User: The target is a winged helix-turn-helix domain-containing protein from Bradyrhizobium: MLRRPRLLAPSVLSLGNVELHLGSNEAVVADTKILLRRREALILGALLMRRDRVITRAALIEEIYGFDDEIESNTLEAQVSRLRKKLLELGGDVEIRSMRGIGYILRLAPPR

The starting binder is a nanobody: QVQLQESGGGLVQAGGSLRLSCVASGRTSGIEYNVWFRQAPGKERKFVAAIFRSNTYYAESVKGRFTISRDNAKNTVHLQMNSLKPEDTAVYYCHSEDWETYKEYWGKGTQVTVSS

The predicted pose of the binder on its target:
Amino acid sequence: MLRRPRLLAPSVLSLGNVELHLGSNEAVVADTKILLRRREALILGALLMRRDRVITRAALIEEIYGFDDEIESNTLEAQVSRLRKKLLELGGDVEIRSMRGIGYILRLAPPR
Amino acid sequence: QVQLQESGGGLVQAGGSLRLSCVASGRTSGIEYNVWFRQAPGKERKFVAAIFRSNTYYAESVKGRFTISRDNAKNTVHLQMNSLKPEDTAVYYCHSEDWETYKEYWGKGTQVTVSS
Repeated sequence: MLRRPRLLAPSVLSLGNVELHLGSNEAVVADTKILLRRREALILGALLMRRDRVITRAALIEEIYGFDDEIESNTLEAQVSRLRKKLLELGGDVEIRSMRGIGYILRLAPPR
Repeated sequence: QVQLQESGGGLVQAGGSLRLSCVASGRTSGIEYNVWFRQAPGKERKFVAAIFRSNTYYAESVKGRFTISRDNAKNTVHLQMNSLKPEDTAVYYCHSEDWETYKEYWGKGTQVTVSS
């Protein structure tokens, strides 16, 4: 099979000072390059693809977990909490906002 | 600072319709997320429908029967409830959140009773 062109699909998603490189678990947060855990990268990717829209909890679960996922200690809320903390600690200018009753949205953090 | 007042509840026969309204007063700038929840006796408060900017969201149990809308000029959110069923019987609460401050506001609720 011949090489597929890379120019037809975006390979990097971004908001503010946060970038995610699709096809890898690599992100850049405030110029710091990091390797995210698989589920963290999937969550961040799903949020970045929906900048102005809430992703429902159900849709996010379907995107990051398989139908027979065996990881009981890694609930969606725990994964989001870990990603949120990592973004904050690295100086990211975005926040993951919980939207009561429906899901999550990624937004630029309010200025101080 | 923001006060929410629900209206439009009442008693209705199965298959009927009701239209709930939630009027916001006070400092309503920054209120972009509006939600209806409902609570049946002895049960937890459950999500019904939400509107965020131009997007609407529905619980699976009400999809196709209920419609949420917002009139920004009147600071009013509506819930049109069609094809009502006895299991829709609950107190319906209006909820809103300030987008910038995360401050939450709740109405006092309006009773909806659907008889068979």

Where do they meet?

Reply: The site spans the target's strand residues Glu95, Arg97, Met99, Ile102, Ile105 and Arg107, and loop residues including Val54, Thr56, Arg100 and Gly101. The nanobody uses its three binding loops, CDR1 to CDR3, and some framework. Numbering is sequential along each chain, rather than by an antibody scheme. Every structure and binding effect here comes from computation, not experiment.

User: Does replacing the binder's His95 with Tyr improve binding?

Reply: Yes, predicted binding improves. Both side chains at this CDR3 position rest against target Arg100, but tyrosine's larger aromatic face may suit the arginine's flat, charged tip better. This variant becomes the baseline, the best design so far, on which later replacements are made.

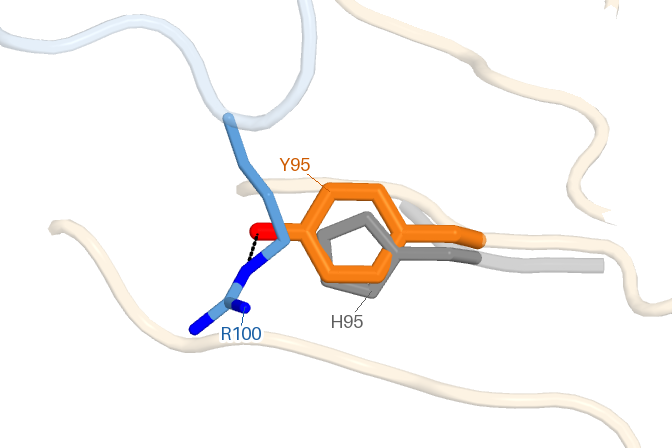
His95 to Tyr beside target Arg100, with the old side chain gray, the new orange and target residues blue. Throughout, dashed lines are the polar contacts of just the one model drawn; the text counts only contacts that most of the models share.

User: Is the variant with Ala50 to Lys, Asp98 to Val and Tyr102 to Asp stronger or weaker than the baseline?

Reply: Much weaker in the prediction, with no reliable bound arrangement. In the baseline, CDR2's Ala50 grazes target Ile102. In CDR3, Asp98 makes a backbone hydrogen bond to target Arg97, and Tyr102 hydrogen-bonds to target Glu95. An aspartate might repel that glutamate, but no replacement can be singled out.

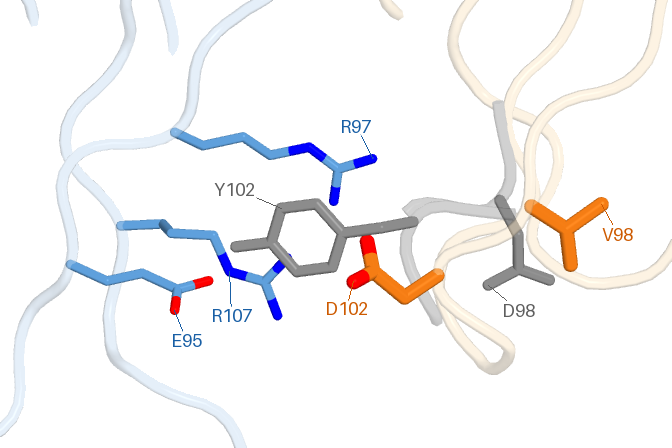
Tyr102 to Asp and Asp98 to Val, overlaid on the earlier pose near target Glu95, Arg97 and Arg107.

User: Does Tyr102 to Lys weaken the interaction?

Reply: No, the modelled interaction tightens. Lysine still lies along target Arg97 and turns the hydrogen bond with target Glu95 into a salt bridge. That pairing apparently outweighs having the like-charged target Arg107 nearby. Lys102 joins the baseline.

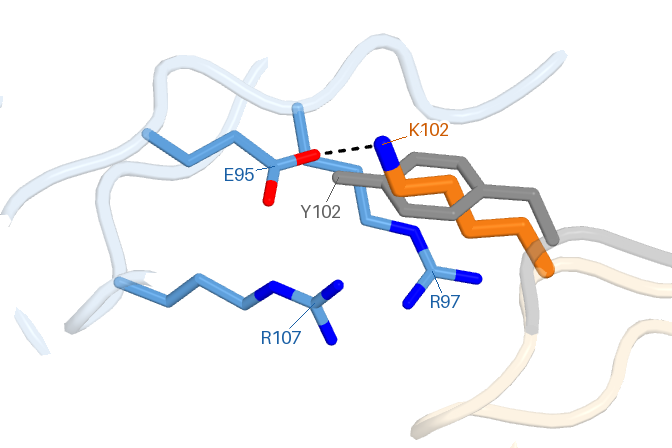
Tyr102 to Lys with target Glu95, Arg97 and Arg107.

User: What consequence do Val35 to Thr, Phe52 to Pro and Arg53 to Leu have together?

Reply: Predicted binding becomes far weaker, and no dependable pose emerges. CDR1's Val35 and CDR2's Arg53 only brush the target in the baseline, whereas CDR2's Phe52 covers target Val54, Met99 and Ile105. Losing that ring to a backbone-constraining proline is a plausible cause, though not an isolated one.

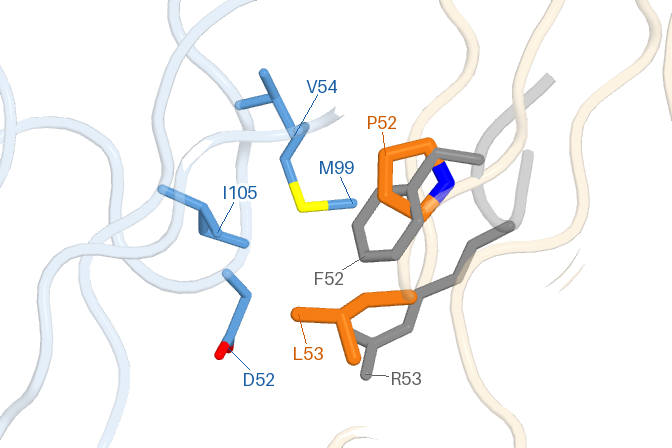
Phe52 to Pro and Arg53 to Leu with target Asp52, Val54, Met99 and Ile105.

User: Is Tyr57 to Phe likely to hurt the interaction?

Reply: No, it is predicted to stay about the same. Either ring at this CDR2 position sits against target Val54, Thr56 and Ile102, so the hydroxyl seems dispensable. The baseline keeps Tyr57.

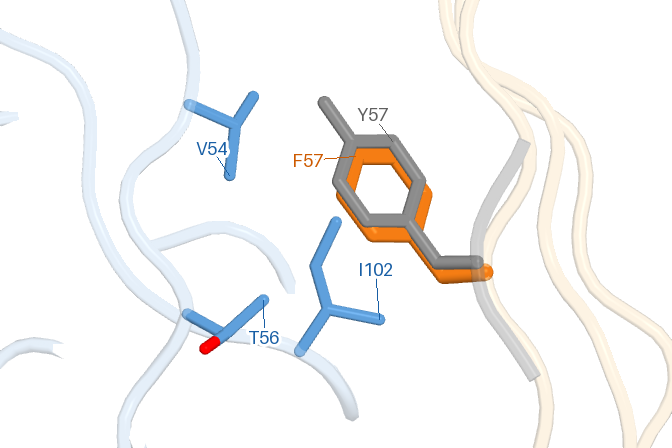
Tyr57 to Phe with target Val54, Thr56 and Ile102.

User: Does combining Tyr57 to Phe, Trp99 to Tyr and Lys102 to Asp improve binding?

Reply: No, it makes predicted binding much worse. Phe57 keeps its contacts and is neutral alone, which points to the CDR3 replacements. Tyr99 retains the backbone hydrogen bonds to target Arg97 and Arg107 but loses tryptophan's contact with target Met99. Asp102 gains salt bridges to both arginines, yet puts a negative charge beside target Glu95. Either could be responsible.

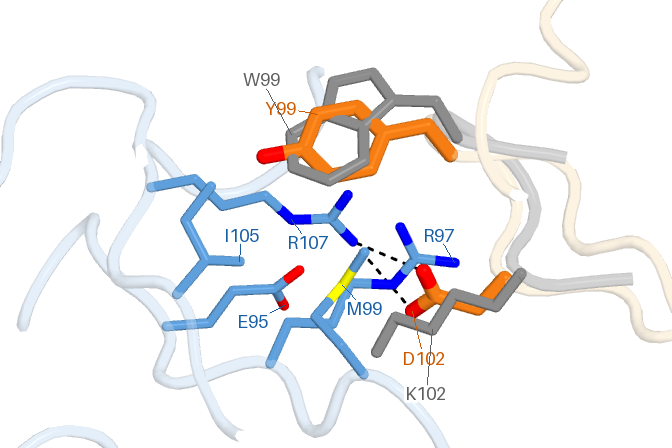
Trp99 to Tyr and Lys102 to Asp with target Glu95, Arg97, Met99, Ile105 and Arg107.

User: Is the Glu100 to Val variant a stronger or weaker binder?

Reply: Neither, it is predicted to be on par with the baseline. This CDR3 residue only skims target Arg97 and Arg107, and valine adds a faint touch on target Pro110. Binder Asn55 also gains contact with target Arg53, without evident benefit. Glu100 stays.

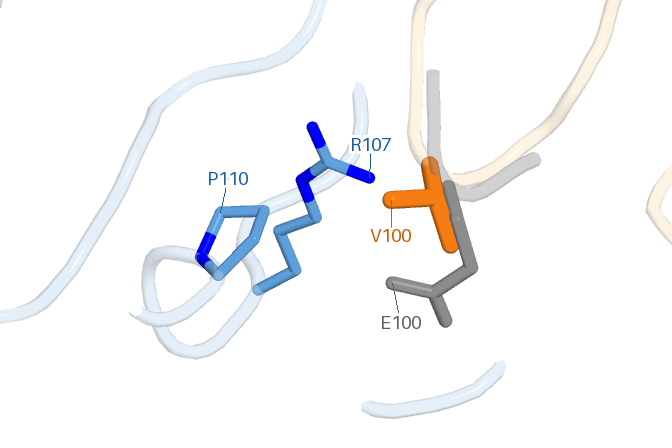
Glu100 to Val with target Arg107 and Pro110.

User: Does the binder's Arg53 to Ser weaken the interaction?

Reply: Yes, the computed interaction weakens. Arginine has only slight contact with target Asp52, and serine has no steady partner. Elsewhere, binder Glu32 gains a salt bridge to target Arg107, while backbone hydrogen bonds from binder Asp98 to target Arg97 and from binder Trp99 to target Arg107 disappear. The cost may therefore be indirect, through a shift in CDR3.

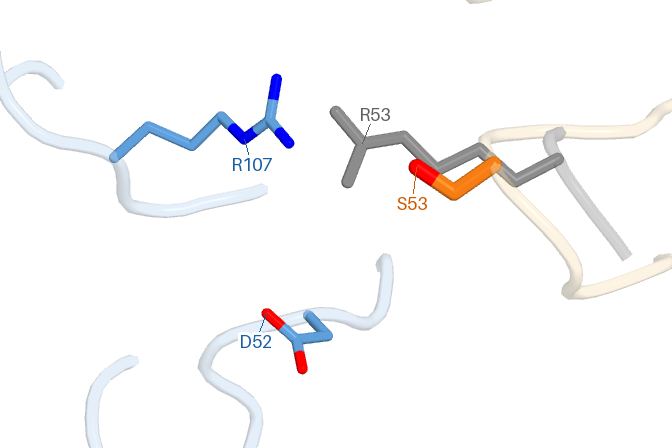
Arg53 to Ser with target Asp52 and Arg107.

User: What does Tyr33 to Arg do to binding?

Reply: Predicted binding becomes much weaker, with no trustworthy pose. Tyr33, in CDR1, lies against target Met99, Arg100 and Ile102 and hydrogen-bonds to that arginine's backbone. A flexible, positive side chain probably suits neither the nonpolar surface nor the neighboring charge.

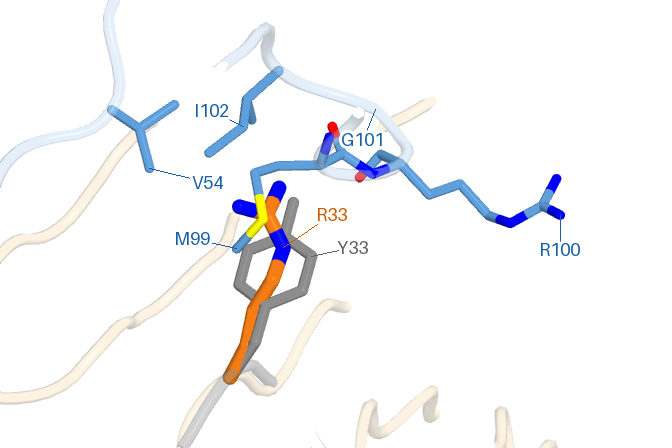
Tyr33 to Arg, overlaid on the earlier pose near target Met99, Arg100 and Ile102.

User: Is Tyr33 to Asp likely to hurt?

Reply: Yes, it is expected to hurt badly, and again no convincing pose forms. Although its charge complements target Arg100, aspartate is probably too short and polar to cover target Met99 and Ile102.

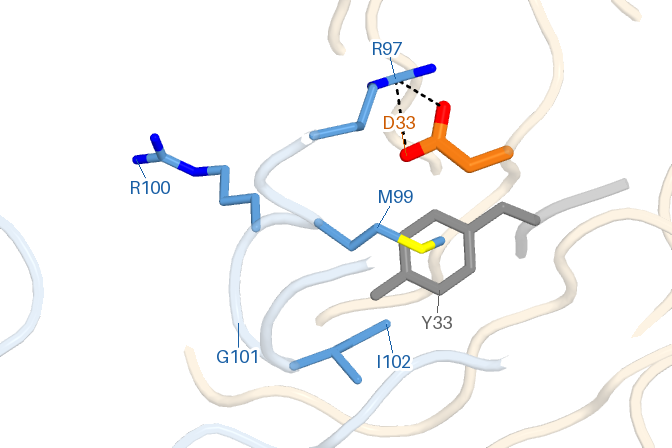
Tyr33 to Asp with target Arg97, Met99, Arg100 and Ile102.

User: Does Tyr33 to Leu improve binding?

Reply: No, predicted binding is far worse. Leucine still touches target Met99 but loses target Arg100 and Ile102, along with the hydrogen bond. Being hydrophobic appears insufficient without the ring's reach.

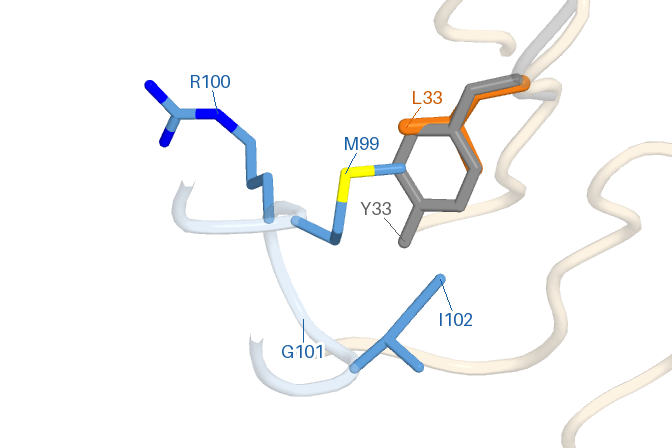
Tyr33 to Leu with target Met99, Arg100, Gly101 and Ile102.

User: Is the variant with Tyr33 to Arg, Tyr57 to Lys and Asp98 to Glu stronger or weaker?

Reply: Far weaker by prediction, with no settled pose. Two rings that meet target Ile102 give way to positive charges. Arg33 alone has a similar outcome, so this says little about Lys57 or Glu98.

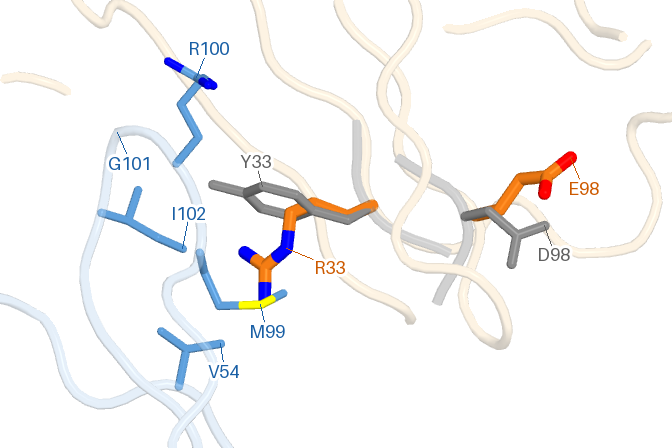
Tyr33 to Arg and Asp98 to Glu, overlaid on the earlier pose near target Met99, Arg100 and Ile102.

User: Do Tyr57 to Phe, Glu97 to Asp and Asp98 to Glu together weaken the interaction?

Reply: No, the predicted interaction tightens. Phe57 keeps the same neighbors. In CDR3, Asp97 preserves the salt bridge to target Arg97, and Glu98 the backbone hydrogen bond to it. Binder Glu100 gains a backbone hydrogen bond to target Arg107. Exchanging the acids' lengths may seat the loop better, but no single replacement can take the credit. All three enter the baseline.

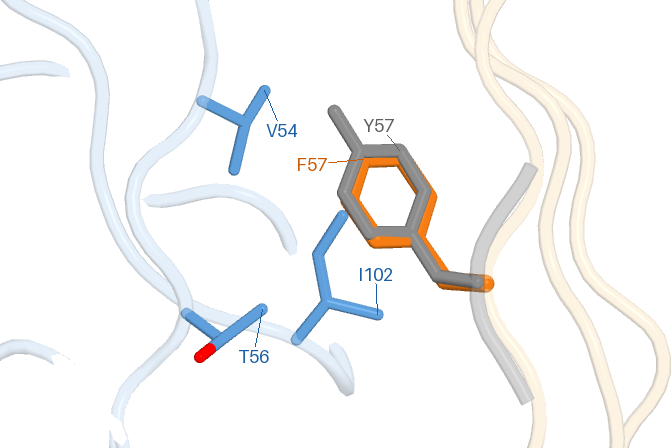
Tyr57 to Phe with target Val54, Thr56 and Ile102.

User: What follows from Tyr33 to Leu, Glu100 to Asp and Lys102 to Tyr?

Reply: Modelled binding becomes much weaker. Asp100 trades the backbone hydrogen bond with target Arg107 for a salt bridge, Tyr102 swaps the salt bridge with target Glu95 for hydrogen bonds to it and target Arg107, and binder Ala50 settles against target Ile102. However, Leu33 reaches only target Met99, and Leu33 and Tyr102 each fare worse than the current residues in earlier comparisons.

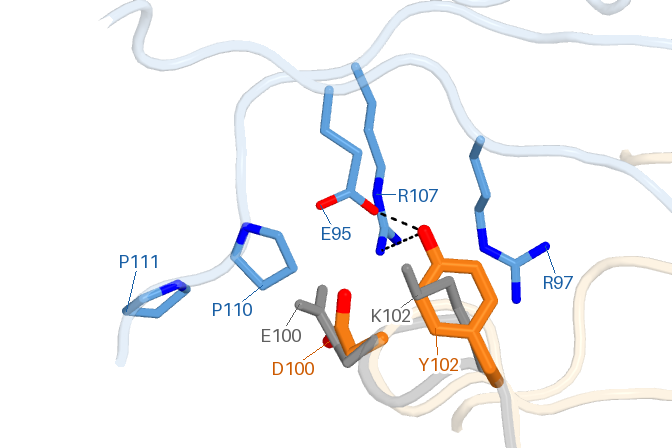
Lys102 to Tyr and Glu100 to Asp with target Glu95, Arg97 and Arg107.

User: Are Arg53 to Lys, Tyr95 to Trp and Asp97 to Lys likely to hurt the interaction?

Reply: Yes, severely in the prediction, which finds no reliable pose. Lys97 puts a positive charge where aspartate pairs with target Arg97, a likely conflict. The bulkier Trp95 by target Arg100 and Lys53 near target Asp52 cannot be judged separately.

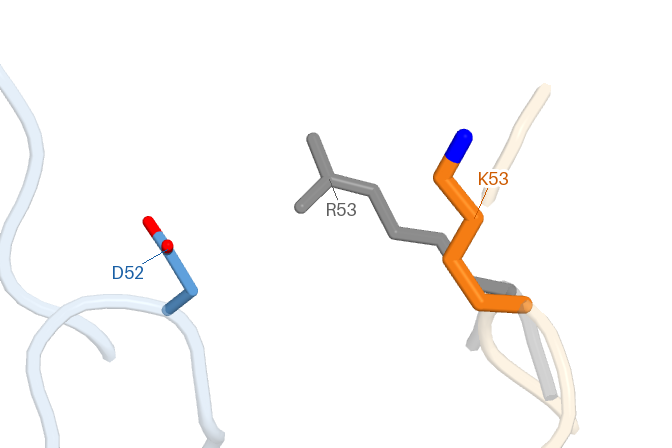
Arg53 to Lys, overlaid on the earlier pose near target Asp52.

User: Does Asp97 to Leu improve binding?

Reply: No, computed binding is much worse. The salt bridge to target Arg97 shrinks to a glancing contact, and binder Glu98, Trp99 and Glu100 lose backbone hydrogen bonds to target Arg97 or Arg107. Binder Lys102 now sits near the like-charged target Arg97, and a new salt bridge from binder Glu100 to target Arg107 fails to compensate. The acid seems to anchor the loop.

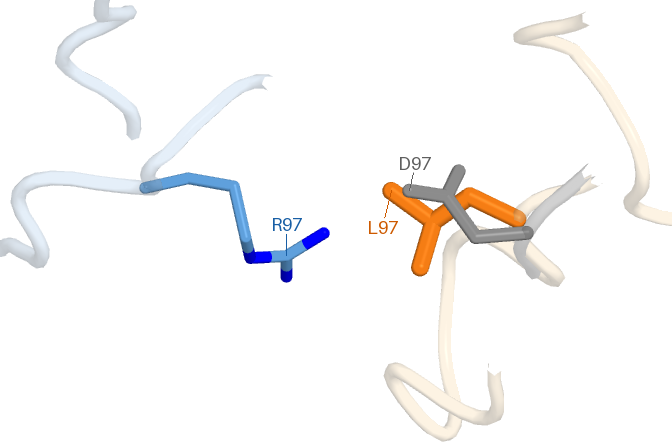
Asp97 to Leu with target Arg97.

User: Is the variant with Tyr33 to Phe, Trp99 to Asn and Lys102 to Tyr stronger or weaker?

Reply: Much weaker as modelled, with no credible pose. Asparagine is probably too small to replace tryptophan across target Arg97, Met99, Ile105 and Arg107. Lysine's salt bridge and Tyr33's hydroxyl also go, so the cause is uncertain.

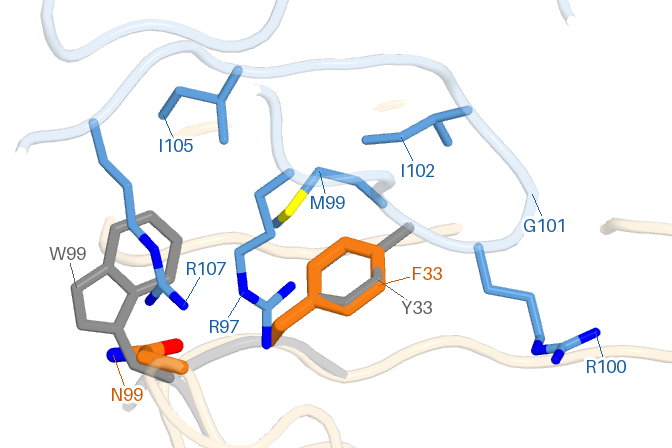
Trp99 to Asn and Tyr33 to Phe, overlaid on the earlier pose near target Arg97, Met99, Arg100 and Ile105.

User: Does Tyr33 to Phe alone weaken the interaction?

Reply: No, the predicted interaction is essentially unaffected. Phenylalanine loses the hydrogen bond but still covers target Met99, Arg100 and Ile102. The ring appears to be what matters, which shifts suspicion in the previous variant to Asn99 and Tyr102. Tyr33 stays.

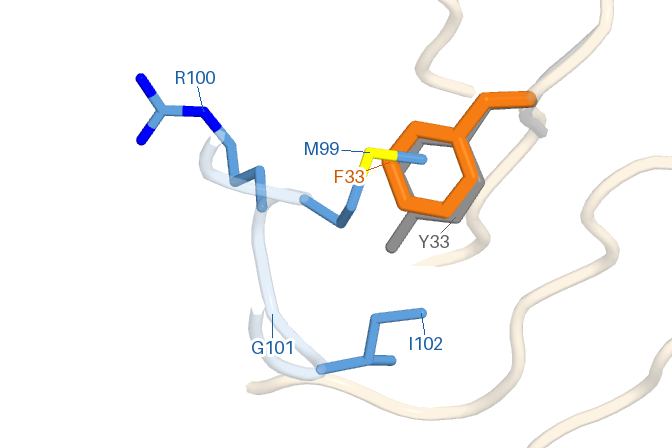
Tyr33 to Phe with target Met99, Arg100, Gly101 and Ile102.

User: What consequence does Tyr33 to Leu have on the current baseline?

Reply: Predicted binding again becomes far weaker. Leucine contacts only target Met99, and although binder Ala50 gains contact with target Ile102, that apparently cannot stand in for the ring.

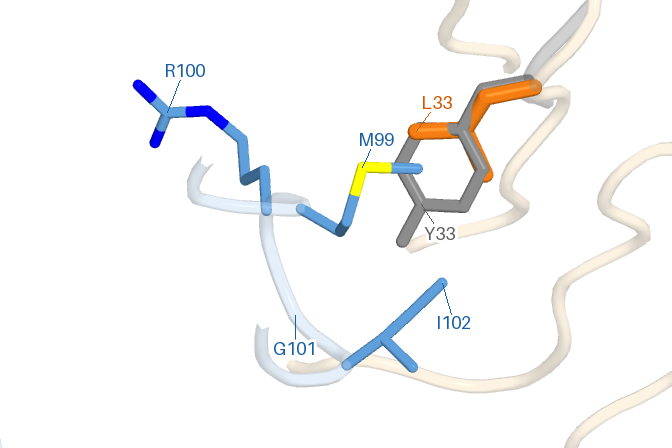
Tyr33 to Leu on this baseline, with target Met99, Arg100 and Ile102.

User: Which design is best overall?

Reply: The one carrying Tyr57 to Phe, His95 to Tyr, Glu97 to Asp, Asp98 to Glu and Tyr102 to Lys. It has a confidently modelled interface and is predicted to bind far better than the start.

Its sequence is: QVQLQESGGGLVQAGGSLRLSCVASGRTSGIEYNVWFRQAPGKERKFVAAIFRSNTFYAESVKGRFTISRDNAKNTVHLQMNSLKPEDTAVYYCYSDEWETKKEYWGKGTQVTVSS

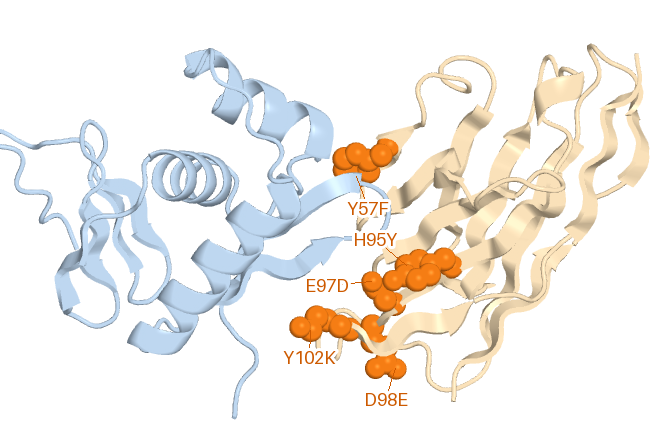
The final complex, with the target pale blue, the binder pale orange and side chains that differ from the start as orange spheres.

User: What does this target want from a binder?

Reply: The predictions favor aromatic rings over its nonpolar patch and precisely placed charges alongside. Binder position 33 needs Tyr or Phe across target Met99, Arg100 and Ile102. Either ring serves at 57, and Tyr is preferred to His at 95. Phe52 and Trp99 pack broadly and seem worth keeping, though they are only replaced in combinations. Framework Phe37, Phe47 and Trp106, with CDR3's Glu104, complete the contacts around target Arg100 to Ile102, but are untested.

The favored charges are an acid at binder position 97 facing target Arg97 and Lys at 102 facing target Glu95, with CDR3's backbone hydrogen-bonded to target Arg97 and Arg107. The predictions argue against charged or aliphatic residues at 33, removing the acid at 97, shrinking binder Arg53 to Ser, and chasing extra salt bridges at the expense of ring packing or those backbone bonds.